# Nanobody variants against the UPF0235 protein A2Y54_04440

The starting design was a 116-residue nanobody (VHH) directed at A2Y54_04440, a UPF0235 protein from Chloroflexota. All structures and binding outcomes here are computed predictions, and none was tested by experiment.

Target sequence: MVRKFTLHDGKRGSALTLRVTSRASRNAIVGVLNDGTIKVHLKAPPVNDKANQALIGLLAEVLQVAKSRIDIIAGATGRDKLVSVLDMDTSVAHKRIVAHIEEID

Starting nanobody: EVQLVESGGGLVQAGGSLGLSCSASGLTVSTYITGWYRQAPGKQREFVARIDIYGGTRYADTVKGRFTISRDNAKNTVYLQMNSLKPEDTAVYYCSSINLDNRRYWGQGTLVTVSS

Modelled complex:
């Protein structure tokens, strides 16, 4: 799910609800569930900073933003994650995510 | 039941053009990512083109500039216009639709033969 947010200092962005599958064949966005949860596959194991770093790298590439604008704000150790992206319009984020959905072969 | 029915395949000379159609029933093409794949004899199926729910398009490098994918939501149909055809474009062309949750449907295919 992609939802807008505004911080108390007026900064704005998009919050993404993700479900991560670890130990996959590649790092990719693989779908969007009916509730808006974005399905992500990562090669890395489910625990440690490498998985979270890979996730941030994938999202930066897909959303065309610097990694410094992306933060994992909840669920850092779990499969279900909440991620914030500063200065990102929600409709733009969703469009870019859909454009990069990779087919599972 | 979901059905994807391709049409428009046939024999065409190199340099010619051909338009393919994929008529869908049981799903609404405007809410699916719909595309074309092709399989030449003895080769693996390869991606050709797709159109997403926002109308964004994606093409294989081998067809960019020659093929155009489009969608008519009122007719629930996706099209592939193929121009400047080459013998290496000879294949069975398959329509495929995938929802955002990666559930995929396939058509039965339509044969395109490009002769020199």
């Amino acid at each position: 799910m992609v939802r807008k947010f505004t911080l108390h200092d007026g900064k704005r962005g998009s919050a993404l609800t993700l479900r991560v599958t670890s130990r996959a064949s590649r790092n990719a966005i693989v779908g969007v569930l009916n509730d808006g949860t974005i399905k992500v596959h990562l090669k890395a194991p489910p625990v440690n900073d490498k998985a979270n770093q890979a996730l941030i790298g994938l999202l930066a590439e897909v959303l065309q933003v610097a990694k410094s604008r992306i933060d994992i704000i909840a669920g850092a150790t779990g499969r279900d994650k909440l991620v914030s992206v500063l200065d990102m319009d929600t409709s733009v984020a969703h469009k870019r995510i859909v454009a990069h959905i990779e087919e599972i072969d | 039941e979901v059905q994807l029915v391709e049409s428009g395949g046939g024999l065409v000379q190199a340099g010619g053009s051909l338009g393919l159609s994929c008529s869908a029933s049981g799903l609404t093409v405007s809410t699916y990512i719909t595309g074309w794949y092709r399989q030449a004899p003895g080769k693996q199926r390869e991606f050709v083109a797709r159109i997403d729910i926002y109308g964004g398009t994606r093409y294989a490098d081998t067809v960019k500039g020659r093929f155009t994918i489009s969608r008519d939501n009122a007719k629930n149909t996706v099209y592939l216009q193929m121009n400047s055809l080459k013998p290496e474009d000879t294949a069975v062309y398959y329509c495929s639709s995938i929802n955002l949750d990666n559930r995929r449907y396939w058509g039965q295919g339509t044969l395109v033969t490009v002769s020199s």

Residues are numbered sequentially along each chain, not by an antibody scheme. The nanobody sat across the target's C-terminal helix, the tail that follows it, and a strand running from Val30 to Leu33.

CDR2 covered the helix, with Tyr54 against the target's His94, Lys95 and Val98, and Asp52 against Val98. The binder's Arg50 hydrogen-bonded to the target backbone at Ala99 and Ile101, and CDR1's Ile33 packed on Ile101. Along the acidic tail, the binder's Arg58 paired with Glu102, while its Arg104 and framework Tyr37 held Glu103. From CDR3, Leu100 met the target's strand, Asn102 linked strand and tail, and Asp101 formed a salt bridge with the target's Lys39.

A script chose the edits, and each variant was made from the running best and compared with it.

## 1. R58Y

Tyrosine replaced CDR2's Arg58, which formed a salt bridge with the target's Glu102. For binding to the target, R58Y was predicted to be strongly detrimental. The variant could not be placed reliably, and the starting design was kept. Tyrosine carries no positive charge, so loss of the ion pair was the likely cause.

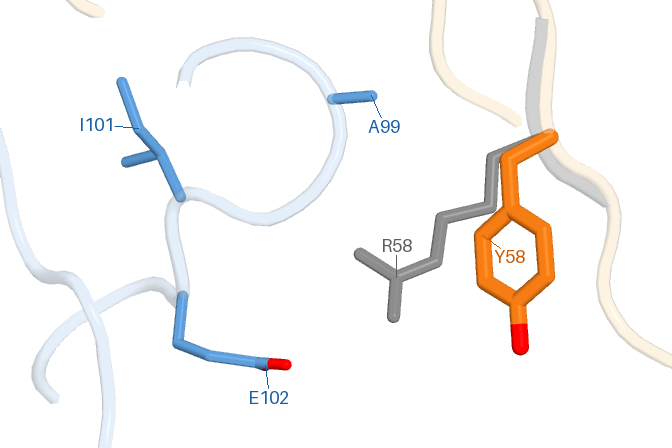
R58Y overlaid on the earlier pose near Ala99, Ile101 and Glu102, with the old side chain gray, the new one orange and target residues blue. The close-ups each come from a single predicted structure, whose polar contacts are dashed; only those that persist from model to model count as bonds in the text.

## 2. R58K/I98M/R103E

In the binder, Arg58 paired with the target's Glu102, Ile98 grazed the target's Glu103, and Arg103 had no lasting contact. Together, R58K/I98M/R103E made predicted binding much weaker. No dependable pose emerged, and the set was dropped. Lysine preserved the charge at position 58 while R103E reversed one in CDR3, but this variant alone could not apportion the loss.

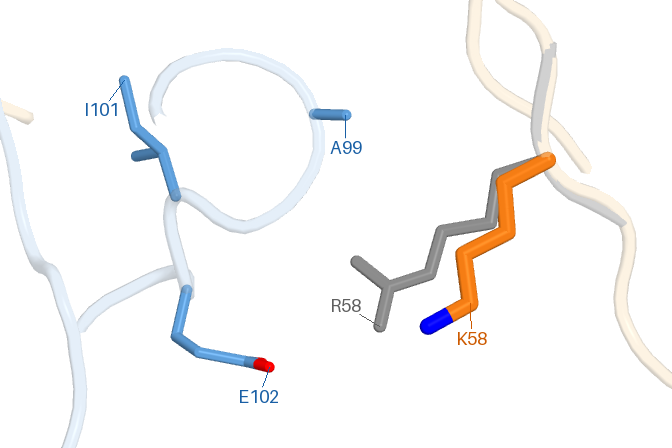
R58K overlaid on the earlier pose, beside the target's Ala99, Ile101 and Glu102.

## 3. R103E

CDR3's Arg103, which made no steady contact with the target, was changed to glutamate on its own. Following R103E, the modelled complex showed severely impaired binding and no settled pose, so the edit was discarded. Direct contacts did not explain this. Added negative charge may have repelled the acidic tail or disturbed CDR3, and it could have sufficed to sink the previous variant.

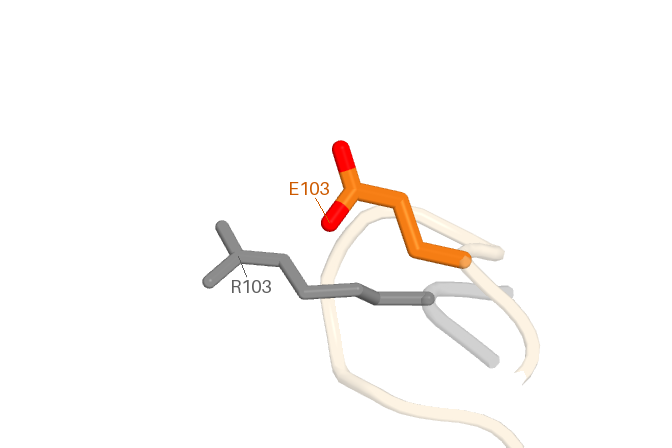
R103E overlaid on the earlier pose, with no target residue close enough to be drawn.

## 4. Y54F/R58S/L100V

The binder's Tyr54 packed on the helix and hydrogen-bonded to the target's His94, and Arg58 paired with the target's Glu102. Its Leu100 packed on the target's Val32, Val98 and Ile101 and shared a backbone hydrogen bond with Val32.

Per the model, Y54F/R58S/L100V probably lowered affinity a great deal. The pose became uncertain, and the set was rejected. A hydroxyl, a charge and some hydrophobic reach were removed together, and any of them might have mattered.

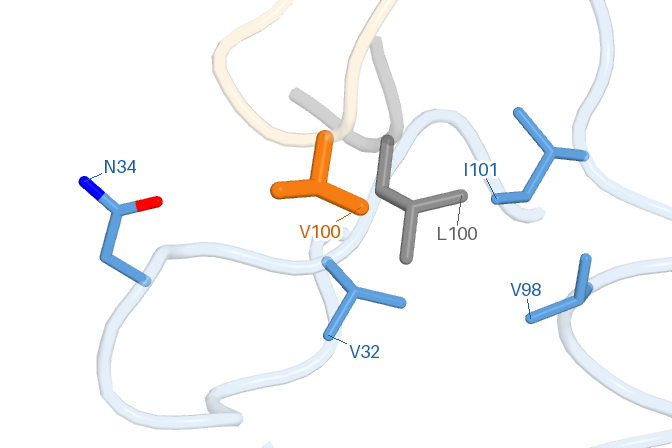
L100V overlaid on the earlier pose, among the target's Val32, Asn34, Val98 and Ile101.

## 5. N102D

CDR3's Asn102 hydrogen-bonded to the target backbone at Val30 and Glu102 and packed on the target's Ile104. For the N102D variant, predicted affinity fell sharply relative to the running best. It had no credible pose and was set aside. Aspartate matches asparagine in shape but lacks its hydrogen-bond donor, and it probably also brought an unwelcome charge to the acidic tail.

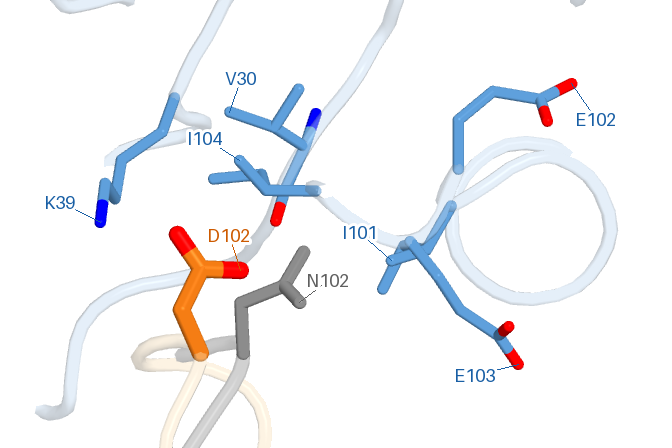
N102D overlaid on the earlier pose, near the target's Val30, Lys39 and Ile101 through Ile104.

## 6. I33F/D52N/L100I

The binder's Ile33 packed on the target's Ile101, Asp52 on its Val98, and Leu100 on both as well as Val32. In the model, I33F/D52N/L100I was highly detrimental to binding. No reliable complex formed, and the edits were not kept. Reshaping two side chains around the target's Ile101 may have spoiled the fit, but the lost charge at binder position 52 could equally have been responsible.

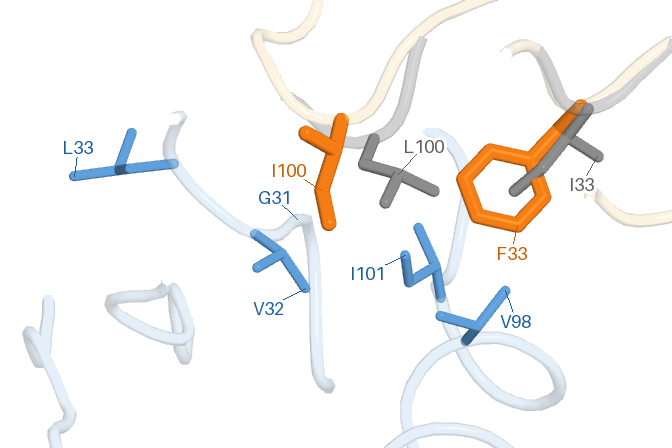
L100I and I33F overlaid on the earlier pose, with the target's Gly31, Val32, Leu33, Val98 and Ile101.

## 7. I33R

Arginine replaced CDR1's Ile33, which rested on the target's Ile101. I33R made computed binding far weaker. The nanobody lost its defined placement, and the starting design remained the running best. A long, charged side chain probably suited this nonpolar contact poorly, even with glutamates nearby on the target.

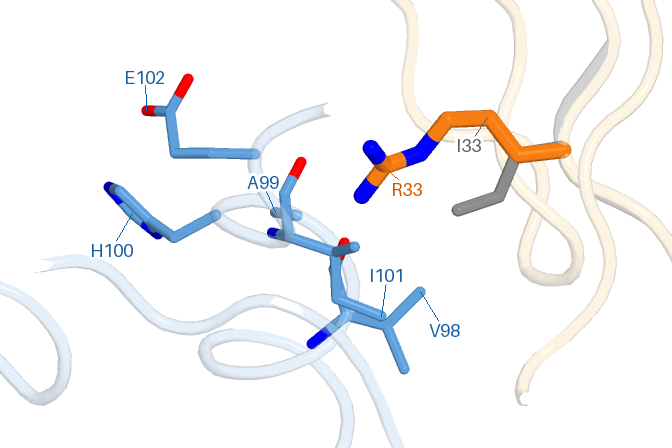
I33R overlaid on the earlier pose, beside the target's Val98 through Glu102.

## 8. I98M

CDR3's Ile98, which only brushed the target's Glu103, became methionine. Following I98M, the complex showed greatly improved predicted binding, and this variant became the running best.

Met98 lightly touched the target's Ile101. Being longer and unbranched, methionine may have reached that hydrophobic side chain more easily, although so faint a contact did not fully explain the gain. The same edit had been part of variant 2, where its companions apparently masked the benefit.

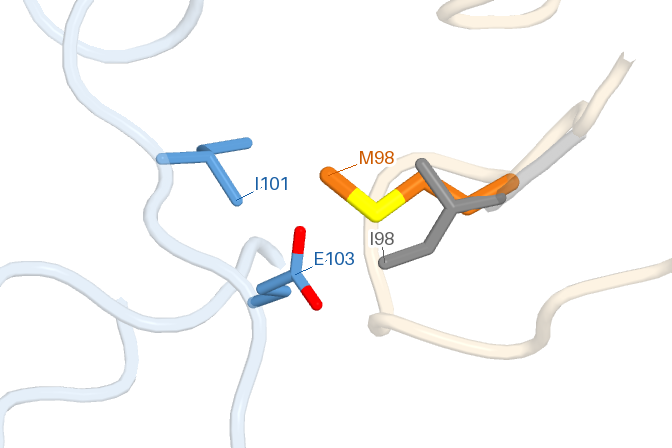
I98M in close-up with the target's Ile101 and Glu103.

## 9. T31D/G56V/N99S

These edits fell on Thr31 in CDR1, Gly56 in CDR2 and Asn99 in CDR3, none of which touched the target consistently. Per the model, T31D/G56V/N99S probably boosted affinity, and all three were carried forward with I98M.

The binder's Val56 now packed on the target's Lys95, while Asp31 and Ser99 made no steady contact. The binder's Asp101 also lost its salt bridge with the target's Lys39 and packed on the target's Leu33. Valine resting on the nonpolar stem of Lys95 was a plausible source of the gain, but no edit was tried alone.

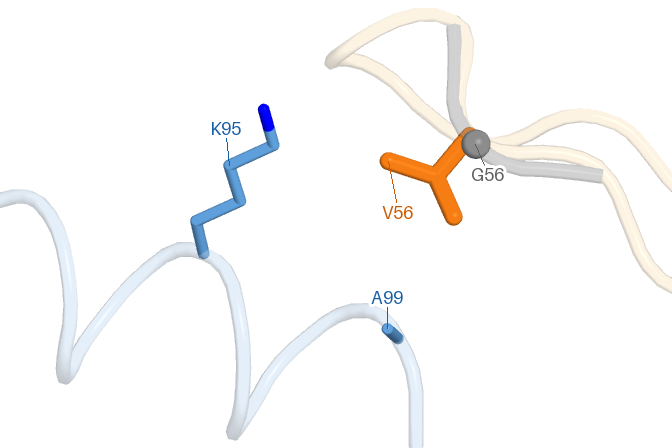
G56V in close-up with the target's Lys95 and Ala99.

## 10. N102V

In the running best, the binder's Asn102 hydrogen-bonded to the target backbone at Val30, Glu102 and Ile104, and packed on Ile104. For the N102V variant, computed affinity fell, and asparagine was retained.

The binder's Val102 only skimmed the target's Val30 and Gly31. Its side chain cannot form hydrogen bonds, which probably loosened the link between strand and tail. Unlike aspartate earlier, valine preserved a pose, perhaps because it added no charge.

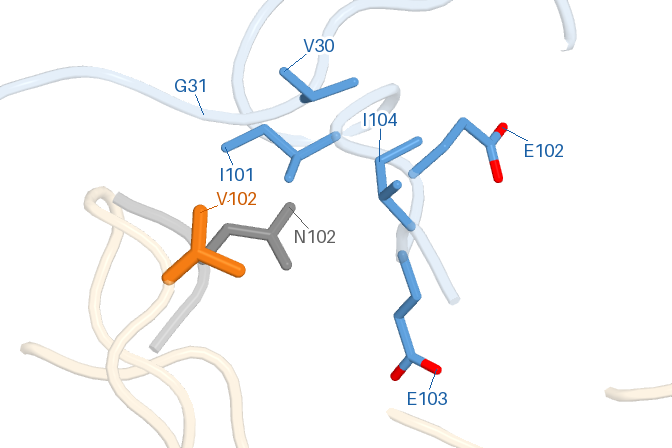
N102V in close-up with the target's Val30, Gly31 and Ile101 through Ile104.

## 11. Y54N

CDR2's Tyr54 lay on the target's His94, Lys95 and Val98 and hydrogen-bonded to His94. For binding, Y54N was predicted to be very detrimental. It gave no trustworthy pose and was dropped. Asparagine can form hydrogen bonds, but it was probably too short to replace a ring spanning a turn of helix.

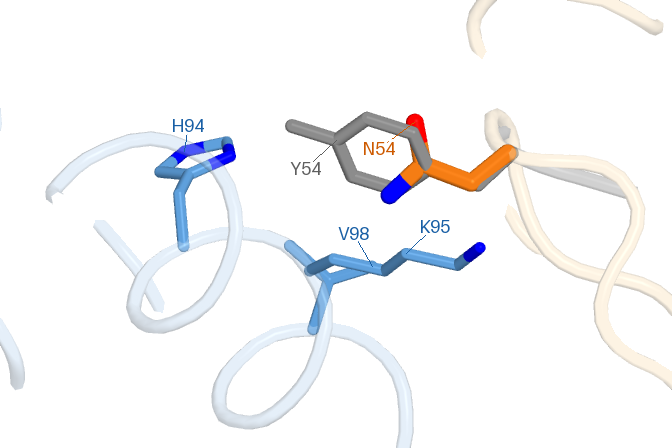
Y54N overlaid on the earlier pose, against the target's His94, Lys95 and Val98.

## 12. D52N

CDR2's Asp52, which packed on the target's Val98, was exchanged for its neutral amide. D52N made modelled binding much weaker, left the pose unresolved and was rejected.

Packing did not explain this, since the two side chains are nearly the same size. The carboxylate may have organized CDR2 or complemented the target's nearby Lys95. This edit alone might also have accounted for the loss in variant 6.

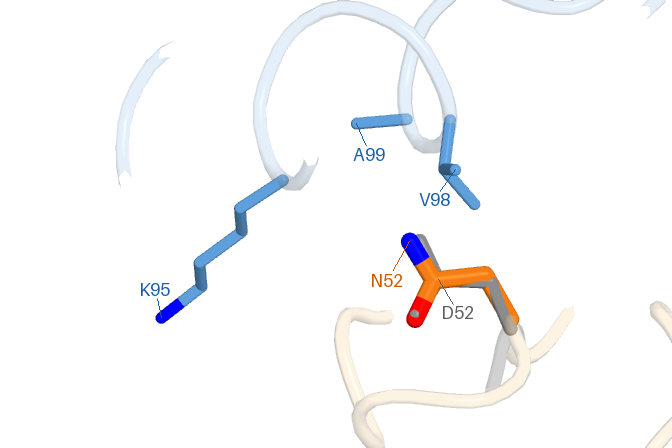
D52N overlaid on the earlier pose, near the target's Lys95, Val98 and Ala99.

## 13. Y54V

Valine took the place of the binder's Tyr54, removing the ring that covered the target's His94, Lys95 and Val98. Following Y54V, the complex showed heavily impaired predicted binding. No stable placement was found, and tyrosine stayed. With both a small polar and a small hydrophobic replacement faring badly, the site appeared to need tyrosine's size, and possibly its hydroxyl.

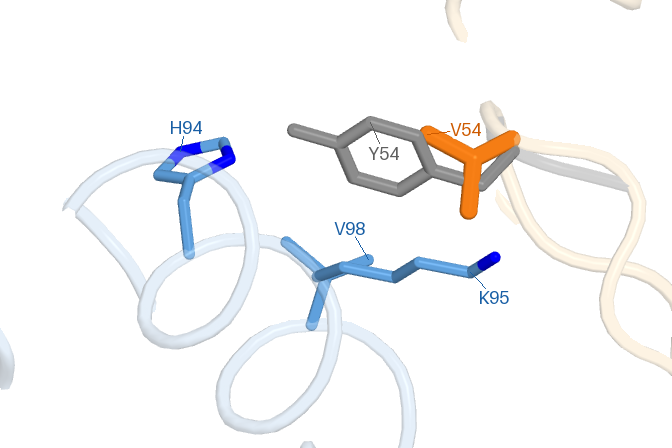
Y54V overlaid on the earlier pose, facing the target's His94, Lys95 and Val98.

## 14. D52R/L100Q/R104G

The binder's Asp52 touched the target's Val98, and Leu100 packed on the target's Val98 and Ile101. Its Arg104 lay along the target's Glu103 and formed a salt bridge with it.

Per the model, D52R/L100Q/R104G probably reduced affinity drastically. The variant lacked a convincing pose and was discarded. It reversed a charge, put a polar group on a hydrophobic patch and deleted an ion pair, and these effects could not be separated.

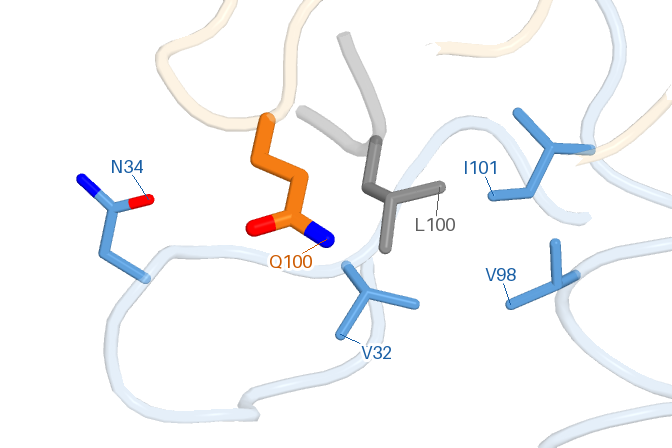
L100Q overlaid on the earlier pose, among the target's Val32, Asn34, Val98 and Ile101.

## 15. D52N/V56F/D101E

In CDR2, Asp52 packed on the target's Val98 and Val56 on its Lys95. CDR3's Asp101 touched the target's Leu33 and by now shared a backbone hydrogen bond with its Val32.

For the D52N/V56F/D101E variant, expected affinity fell steeply. Its pose was indeterminate, and the running best stood. D52N had already caused a large predicted loss alone, so little could be learned about the two larger side chains.

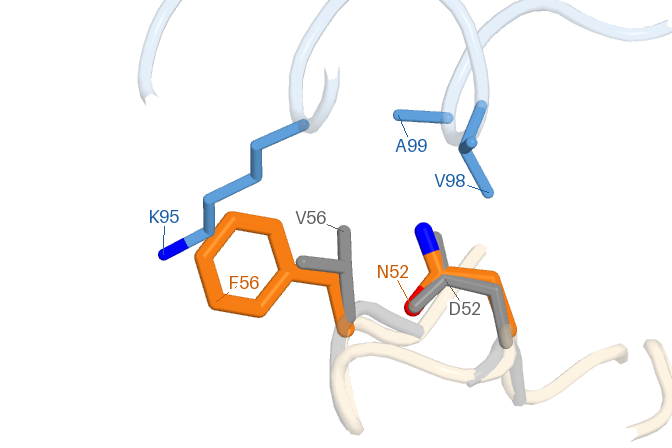
V56F and D52N overlaid on the earlier pose, by the target's Lys95, Val98 and Ala99.

## 16. R58N/L100Y/N102Y

The binder's Arg58 paired with the target's Glu102 and now also hydrogen-bonded to the target backbone at Ala99. In CDR3, Leu100 packed on the target's Val98 and Ile101, and Asn102 bonded to the backbone of strand and tail.

R58N/L100Y/N102Y was computed to be severely detrimental to binding. It could not be positioned with confidence and was not adopted. Two new rings may have crowded CDR3's side of the interface, though the lost salt bridge was another candidate.

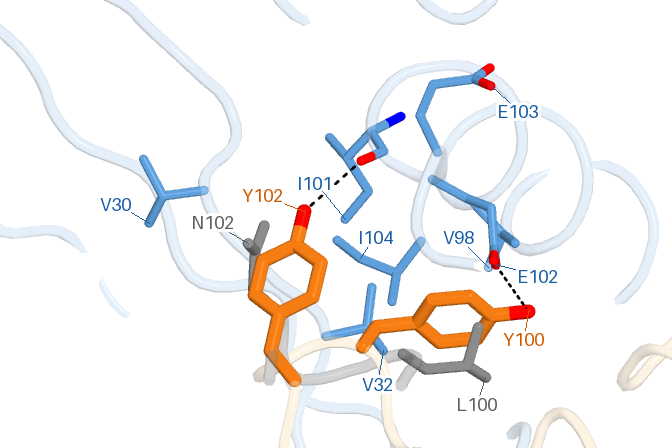
N102Y and L100Y in close-up with the target's Val30, Val32, Val98 and Ile101 through Ile104.

## 17. L100W

CDR3's Leu100 packed on the target's Val98 and Ile101, with its backbone bonded to the target's Val32. L100W made predicted binding far weaker. No clear pose survived, and leucine was kept. Tryptophan was probably too bulky for the space between helix and strand, and may have pushed the two backbones apart.

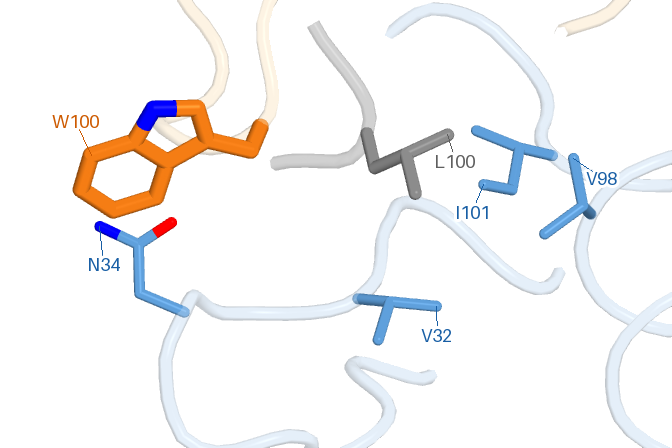
L100W overlaid on the earlier pose, surrounded by the target's Val32, Asn34, Val98 and Ile101.

## 18. R50V

CDR2's Arg50 hydrogen-bonded to the target backbone at Ala99 and Ile101, where the helix gives way to the tail. Following R50V, the modelled complex showed badly impaired binding and no well-defined pose, so the edit was dropped. Arginine suits the exposed carbonyls at a helix's C-terminal end, and valine presumably left them without a partner.

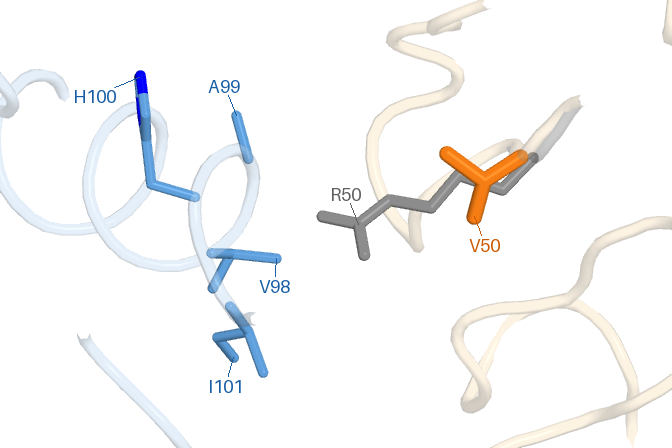
R50V overlaid on the earlier pose, next to the target's Val98, Ala99, His100 and Ile101.

## The final design and what the target favors

The best design overall was variant 9, carrying T31D/G56V/I98M/N99S. It had a confidently modelled interface and was predicted to bind far better than the start. In this complex, the binder's Met98 packed on the target's Ile101 and Glu103.

Final nanobody: EVQLVESGGGLVQAGGSLGLSCSASGLTVSDYITGWYRQAPGKQREFVARIDIYGVTRYADTVKGRFTISRDNAKNTVYLQMNSLKPEDTAVYYCSSMSLDNRRYWGQGTLVTVSS

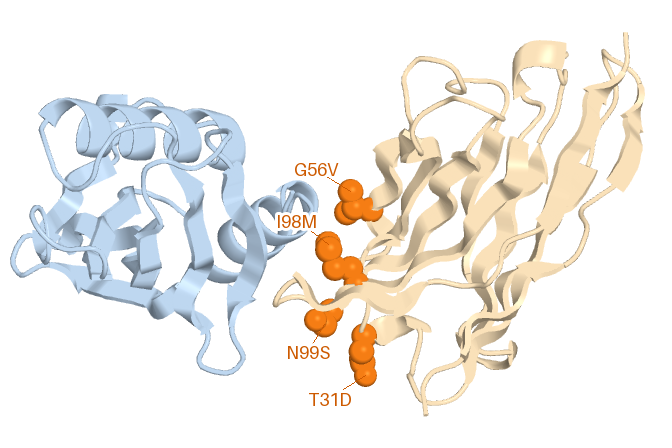
The whole final complex, with the target pale blue, the binder pale orange and the side chains that differ from the start as orange spheres.

The predictions favored well-fitted nonpolar cover for the target's Val98 and Ile101, supplied by the binder's Ile33, Met98 and Leu100. On the helix they favored a large aromatic at binder position 54 and aspartate at 52, with valine at 56 a possible help.

The target's exposed backbone was best served by side-chain hydrogen-bond donors, namely the binder's Arg50 and Asn102, and by backbone pairing of CDR3 with the strand at Val32. The target's Glu102 and Glu103 were matched by the binder's Arg58 and Arg104, although the latter was never changed alone.

The predictions argued against acidic residues at binder positions 102 and 103, arginine at 33, tryptophan at 100, small side chains at 54, and removing the charge at 50, 52 or 58. Both gains came from editing positions that had little or no contact, while leaving the established anchors in place.